# Tuning a nanobody against a Shewanella DUF3019 protein

Our starting design was a nanobody that lay across the strands and neighboring loops of its target, a DUF3019 domain-containing protein from Shewanella. Every structure was computed, and every effect came from comparing predictions rather than from measurement.

The target, possibly a single domain of the protein: MALHGEALAADKPRLARLKLTPEQCITQTKAQSCDMQITLQWQLVHEELICIISDYGARQHWCNDSPEVDRLTLQIETHKDIHFVMISQATHKTLAKAQLTVSSVAAPQVRRRYRNPWSVF

The starting nanobody: QVQLQESGGGLVQAGGSLRLSCVASGRTDNIILRVWFRQAPGKERKFVAAILGSFTLYAESVKGRFTISRDNAKNTVHLQMNSLKPEDTAVYYCHSEDADTDDEYWGKGTQVTVSS

Predicted structure:
């Protein structure tokens, strides 16, 4: 899918990728928090030192000290989405982004089938 | 479909203060990271400050003098610049990125001139 403004943005090669696993947390109610382990993994076309910054209060900032370090595992507890941004240590320019999406389901109406659904009795 | 508009630039004596503002308009729901860059004449655009949630990050050259803050109700980010130096003279640009896509948004810039 072509992006709006593609001629300006599409001239830049993709220099980095950041993957968040898992990308979603679904809770039973909006009052429940997501309490889970997440892993950020990245790949860089050109080796450089990076930082991960976020709007998650328990871990807002982390930087590697060698290019061989290519992942970060966090334990998180959150009621809301968390945004992660990978930046260059040298320039502070954004290299990649990832997001944990937090959502809730409405309490489902319980539906049960009390008879064999595939036969006439 | 996001527009960024800076304001608050001007001419100020060294040691003075200015407060820059950047208002985001349009489809702003995915505008999470807010950044200030600056570009002095003949130089490359350089990072000044960023805000993501409550986290703030500053270039070393402005740490302690500049403060970034945001007003989410008005989709506005501010840069309070104190103890200004001639070296702070530049065009200041507001920058944001869409959280979901590779779209980048830039303001047209506001001139800050610090005279000795």
């Amino acid at each position: 899918m072509a992006l709006h403004g593609e001629a300006l943005a599409a001239d830049k090669p993709r220099l980095a990728r950041l993957k968040l696993t898992p990308e979603q947390c679904i809770t039973q109610t909006k009052a429940q928090s997501c309490d889970m382990q997440i892993t950020l993994q990245w790949q860089l076309v050109h080796e450089e030192l990076i930082c991960i910054i976020s709007d998650y209060g328990a871990r807002q900032h982390w930087c590697n000290d060698s290019p061989e370090v290519d992942r970060l595992t966090l334990q998180i507890e959150t009621h809301k989405d968390i945004h992660f941004v990978m930046i260059s240590q040298a320039t502070h320019k954004t290299l990649a982004k990832a997001q944990l999406t937090v959502s809730s389901v409405a309490a489902p109406q319980v539906r049960r089938r009390y008879r064999n659904p595939w036969s006439v009795f | 479909q996001v527009q960024l508009q800076e304001s608050g630039g001007g001419l100020v004596q060294a040691g003075g203060s200015l407060r820059l503002s950047c208002v985001a308009s349009g489809r702003t729901d995915n505008i999470i990271l807010r950044v200030w860059f600056r570009q002095a004449p003949g130089k490359e655009r350089k990072f000044v400050a960023a805000i993501l949630g409550s986290f703030t990050l500053y270039a070393e050259s402005v740490k302690g003098r500049f403060t970034i803050s945001r007003d989410n109700a008005k989709n506005t980010v501010h840069l309070q610049m104190n103890s200004l130096k001639p070296e702070d003279t530049a065009v200041y640009y507001c920058h944001s990125e869409d959280a979901d896509t590779d779209d980048e948004y830039w303001g047209k810039g506001t001139q800050v001139t610090v005279s000795s």

Numbering ran sequentially along each chain, without an antibody scheme. From the binder's CDR1, Ile32 and Leu33 rested on target His83 and Val85. From CDR2, Leu52 and Phe55 gathered around target Ile53, while binder Leu57 and framework Phe47 met target His92. CDR3 supplied polar contacts, notably to target Lys97.

## Round 1

Glycine 53 to arginine and phenylalanine 55 to methionine, both in CDR2, were expected to give a much weaker binder. Gly53 had grazed target Asp55, and Phe55 had leaned on target Ile53, Gln60 and His61. The variant could not be placed reliably, and this round alone could not apportion the blame.

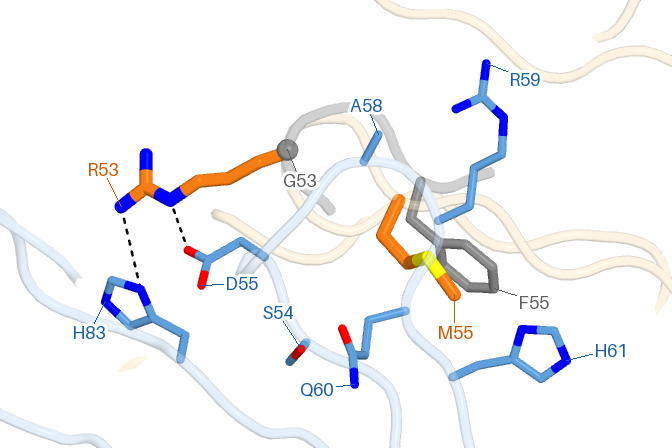
Glycine 53 to arginine and phenylalanine 55 to methionine near target Asp55, Gln60 and His61, with old side chains gray, new ones orange and target residues blue. Throughout, dashed lines are the polar contacts of just the one model drawn; the text goes by what most predictions agree on, which may be fewer bonds.

## Round 2

With leucine 57 to phenylalanine and aspartate 102 to alanine, the nanobody was expected to be a far weaker binder. Leu57 had touched target His92, and Asp102 had formed a salt bridge with target Arg14. No dependable pose emerged; either the added bulk or the lost charge might have been responsible.

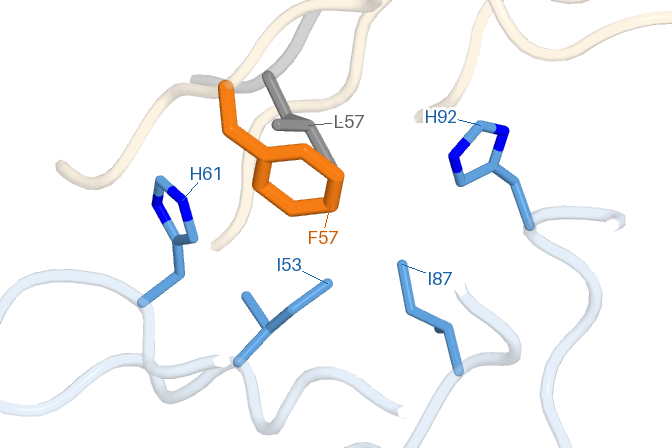
Leucine 57 to phenylalanine beside target His61, Ile87 and His92.

## Round 3

Asparagine 30 to serine, in CDR1, was expected to make a stronger binder, and this became the working design. Neither residue held a steady contact with the target. Binder Leu52 took over from Leu33 against target Val85, but that exchange did not clearly explain the gain.

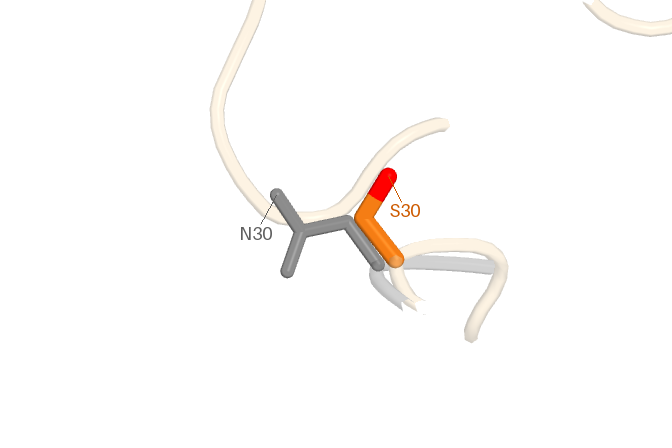
Asparagine 30 to serine, with no target residue near enough to draw.

## Round 4

In CDR3, aspartate 98 to glutamate came with glutamate 104 to serine. The result was expected to be a stronger binder, and both were kept. Glu98 preserved the backbone hydrogen bond to target Lys97, Ser104 gave up a salt bridge to target Lys12, and binder Leu52 withdrew from target Val85. Those losses offered no explanation, and neither substitution could be credited alone.

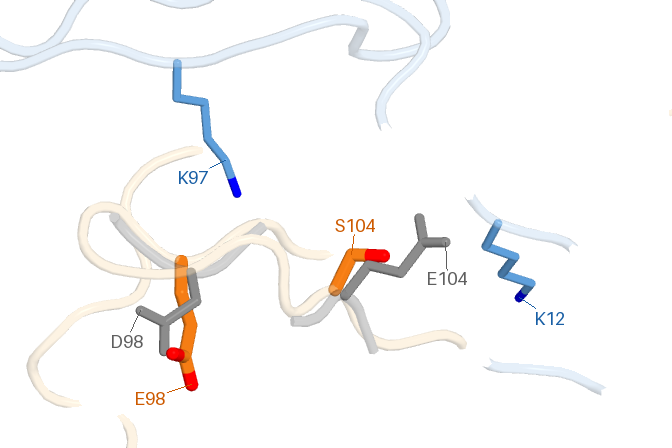
Aspartate 98 to glutamate and glutamate 104 to serine, with target Lys12 and Lys97.

## Round 5

Leucine 33 to phenylalanine and leucine 52 to phenylalanine were expected to yield a much weaker binder than the working design. Yet contacts grew. Phe33 pressed on target Ile53, Val85 and Ile87, where leucine had only skimmed the surface, and Phe52 extended to target His83 and Val85. Perhaps two rings crowded one patch, though the contacts themselves showed no reason for the drop.

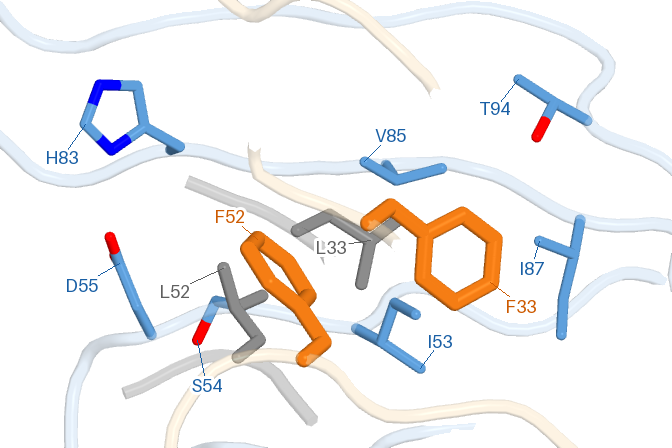
Leucines 33 and 52 to phenylalanine, around target Ile53, His83, Val85 and Ile87.

## Round 6

Leucine 33 to valine, alone, was expected to produce a far weaker binder. Leucine had brushed target Ile53, Val85 and Thr94, while the shorter valine brushed only Val85. Binder Phe37 also lost its contact with target Lys93. Leucine's reach apparently mattered despite its light touch.

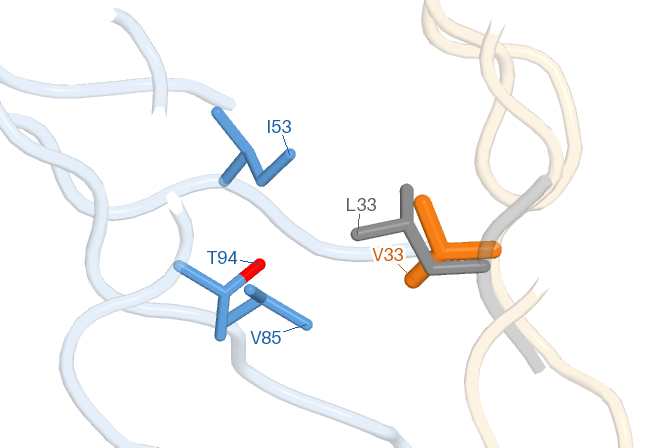
Leucine 33 to valine, facing target Ile53, Val85 and Thr94.

## Round 7

After leucine 57 to serine, a much weaker binder was expected. Leucine had nestled against target His92, whereas serine made no lasting contact. A small polar group probably could not replace a hydrocarbon surface against the histidine ring.

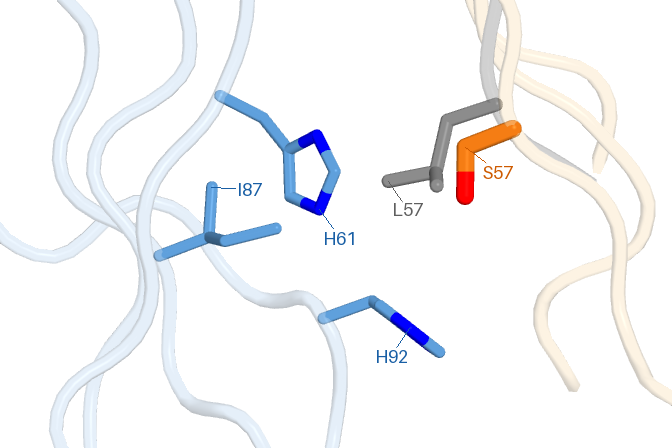
Leucine 57 to serine near target His61, Ile87 and His92.

## Round 8

Glycine 53 to glutamine was expected to leave the nanobody a far weaker binder. Glycine had sat at the edge of target Asp55, and the variant found no convincing pose. This spot in CDR2 may have lacked room for a long side chain, or needed glycine's backbone freedom.

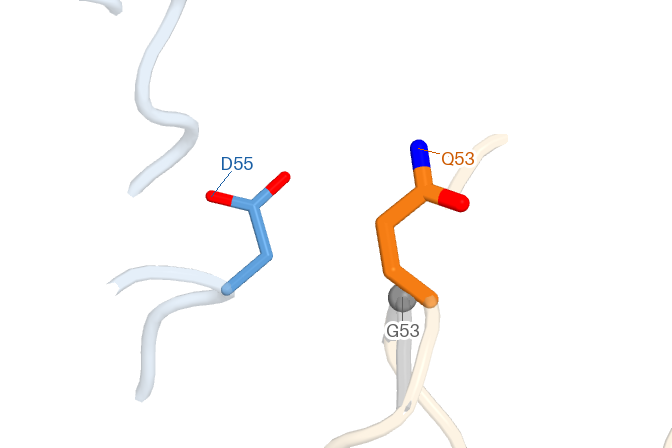
Glycine 53 to glutamine beside target Asp55.

## Round 9

Next came leucine 33 to serine with alanine 99 to isoleucine, expected to be a much weaker binder. Leu33 had lightly met target Ile53, Val85 and Thr94, and Ala99 had grazed target His83 and Gln99. The new placement was too uncertain to interpret. Harm from shortening residue 33 would fit round 6, but isoleucine could have contributed.

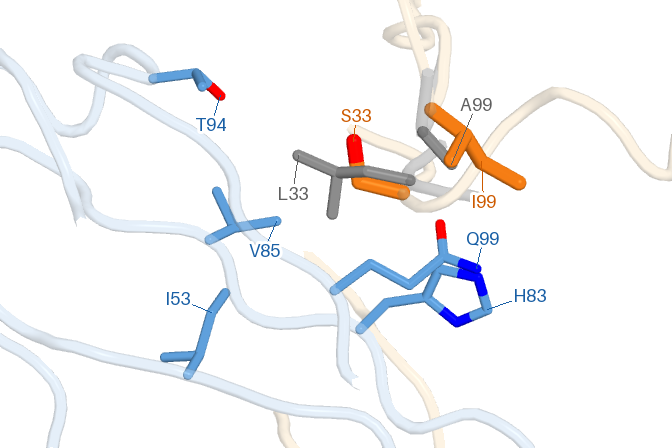
Leucine 33 to serine and alanine 99 to isoleucine, with target Ile53, His83, Val85 and Gln99.

## Round 10

The variant carrying leucine 52 to tyrosine and threonine 101 to aspartate was expected to be a far weaker binder. Leu52 had lain along target Ile53, Ser54 and Asp55, and Thr101 had made a backbone hydrogen bond to target Lys97. No trustworthy pose remained. As in round 5, a ring at 52 was a suspect, but it was not tested alone.

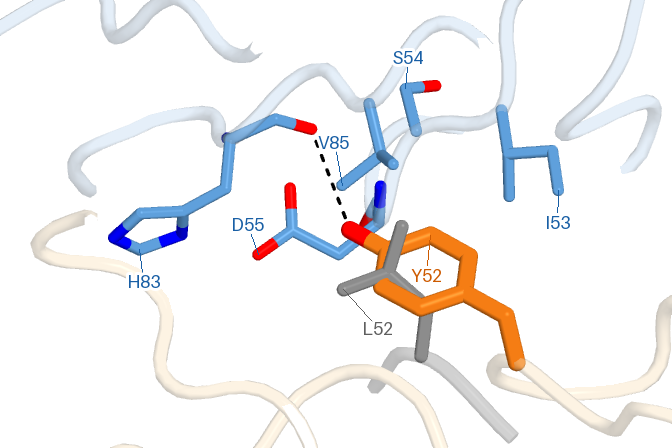
Leucine 52 to tyrosine against target Ile53, Ser54 and Asp55.

## Round 11

From leucine 52 to aspartate by itself, a much weaker binder was expected. Its position on the target was unresolved. Aspartate plausibly removed hydrophobic cover from target Ile53 while bringing a negative charge close to target Asp55.

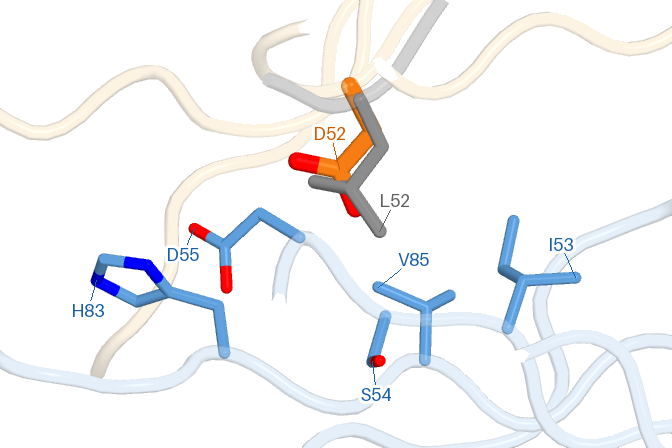
Leucine 52 to aspartate, laid onto the earlier design's pose near target Ile53, Ser54 and Asp55.

## Round 12

Glutamate 97 to aspartate and threonine 101 to lysine were expected to make a far weaker binder. The shorter Asp97 kept the hydrogen bond and packing with target Thr94 but lost the salt bridge to target Lys97. Binder Lys101 retained the backbone bond to that same lysine while adding a like charge nearby. Either could have spoiled the electrostatic match.

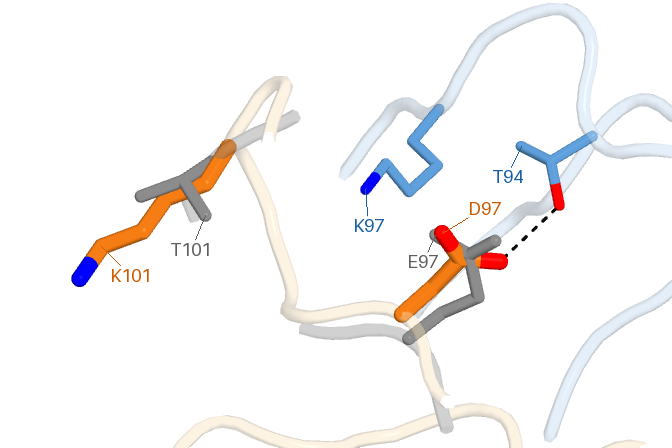
Glutamate 97 to aspartate and threonine 101 to lysine, with target Thr94 and Lys97.

## Round 13

Aspartate 100 to glycine was expected to give a stronger binder, and it joined the working design. Both residues merely grazed target Gln99. Elsewhere, binder Glu97 now packed against target Lys97, and binder Asp103 gained a backbone hydrogen bond to it. Glycine may have let CDR3 settle more closely, although the same contacts had appeared in round 5 without rescuing that variant.

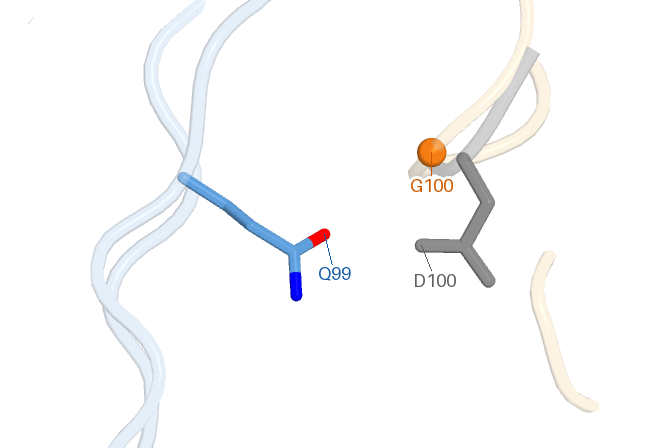
Aspartate 100 to glycine near target Gln99.

## Round 14

With alanine 99 to asparagine, the design was expected to be a weaker binder. Asparagine turned alanine's faint contacts into packing on target His83 and a hydrogen bond to target Gln99. However, the newly gained contacts with target Lys97 disappeared, suggesting that the local gain cost the loop its better seating.

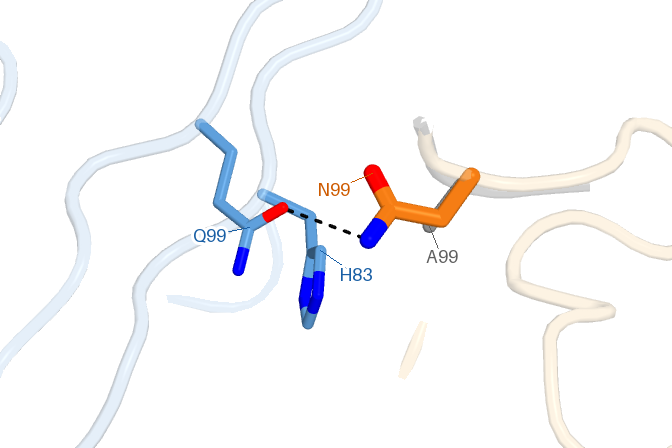
Alanine 99 to asparagine beside target His83 and Gln99.

## Round 15

Leucine 52 to glycine, paired with glutamate 98 to alanine, was expected to produce a much weaker binder. No pose could be assigned with confidence. Glu98 had bonded to target Lys97 through the backbone, as alanine also could, so losing leucine's cover over target Ile53 to Asp55 seemed the likelier cause, though it was not isolated.

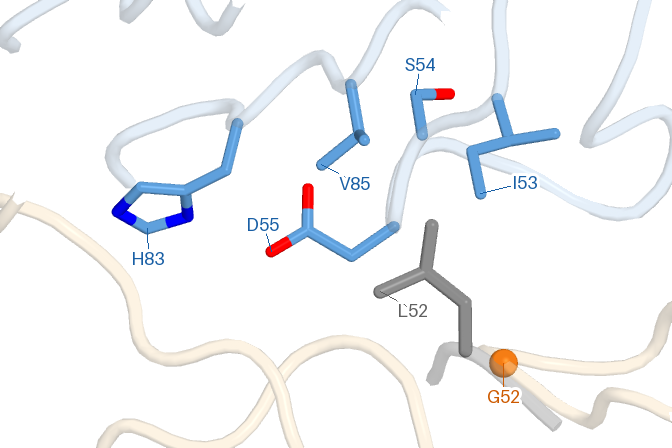
Leucine 52 to glycine, opposite target Ile53, Ser54 and Asp55.

## Round 16

Phenylalanine 55 to methionine was expected to leave binding about unchanged, and it was not adopted. Methionine still met target Ile53 and Gln60, while binder Leu57 picked up the contact with target His61. Together with round 8, this tolerance pointed to Arg53 as the probable trouble in round 1.

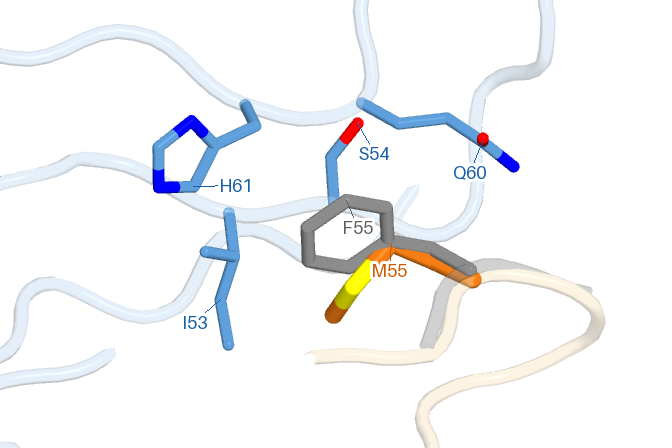
Phenylalanine 55 to methionine among target Ile53, Gln60 and His61.

## The final design and what the target wanted

The best design came from round 13 and was expected to be a much stronger binder than the start. It carried asparagine 30 to serine, aspartate 98 to glutamate, aspartate 100 to glycine and glutamate 104 to serine.

Its sequence: QVQLQESGGGLVQAGGSLRLSCVASGRTDSIILRVWFRQAPGKERKFVAAILGSFTLYAESVKGRFTISRDNAKNTVHLQMNSLKPEDTAVYYCHSEEAGTDDSYWGKGTQVTVSS

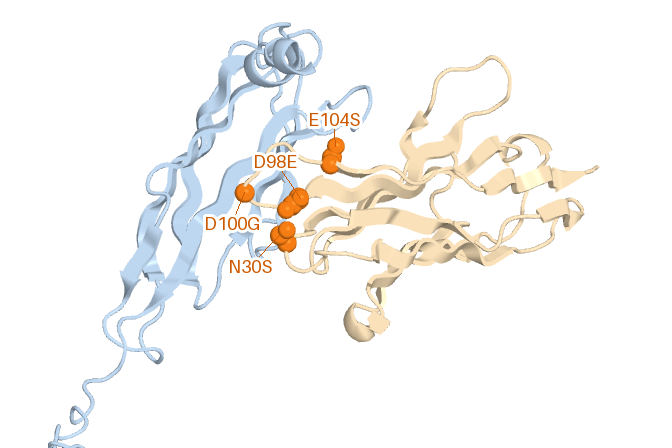
The final complex, with the target pale blue, the binder pale orange and side chains that differ from the start as orange spheres.

The predictions favored moderately sized hydrophobic side chains on the binder: Leu52 along target Ile53 to Asp55, Leu33 near target Val85, and Leu57 on target His92. Position 55 accepted phenylalanine or methionine. Binder Ile32, Phe37, Phe47 and Ser54 also met the target, at His83, Lys93, His92 and Gln60 respectively, but were never varied.

In CDR3, the predictions favored a close grip on target Lys97, with binder Glu97 long enough for a salt bridge and backbone hydrogen bonds from residues 98, 101 and 103. Small residues suited binder positions 53, 99 and 100.

They argued against shrinking leucine 33 or 57, putting an acid at 52, or placing a long side chain at 53. Paired rings at 33 and 52 were also disfavored, as was a shorter acid at 97 combined with lysine at 101. On this target, predicted binding depended more on side chains that fitted than on added contacts.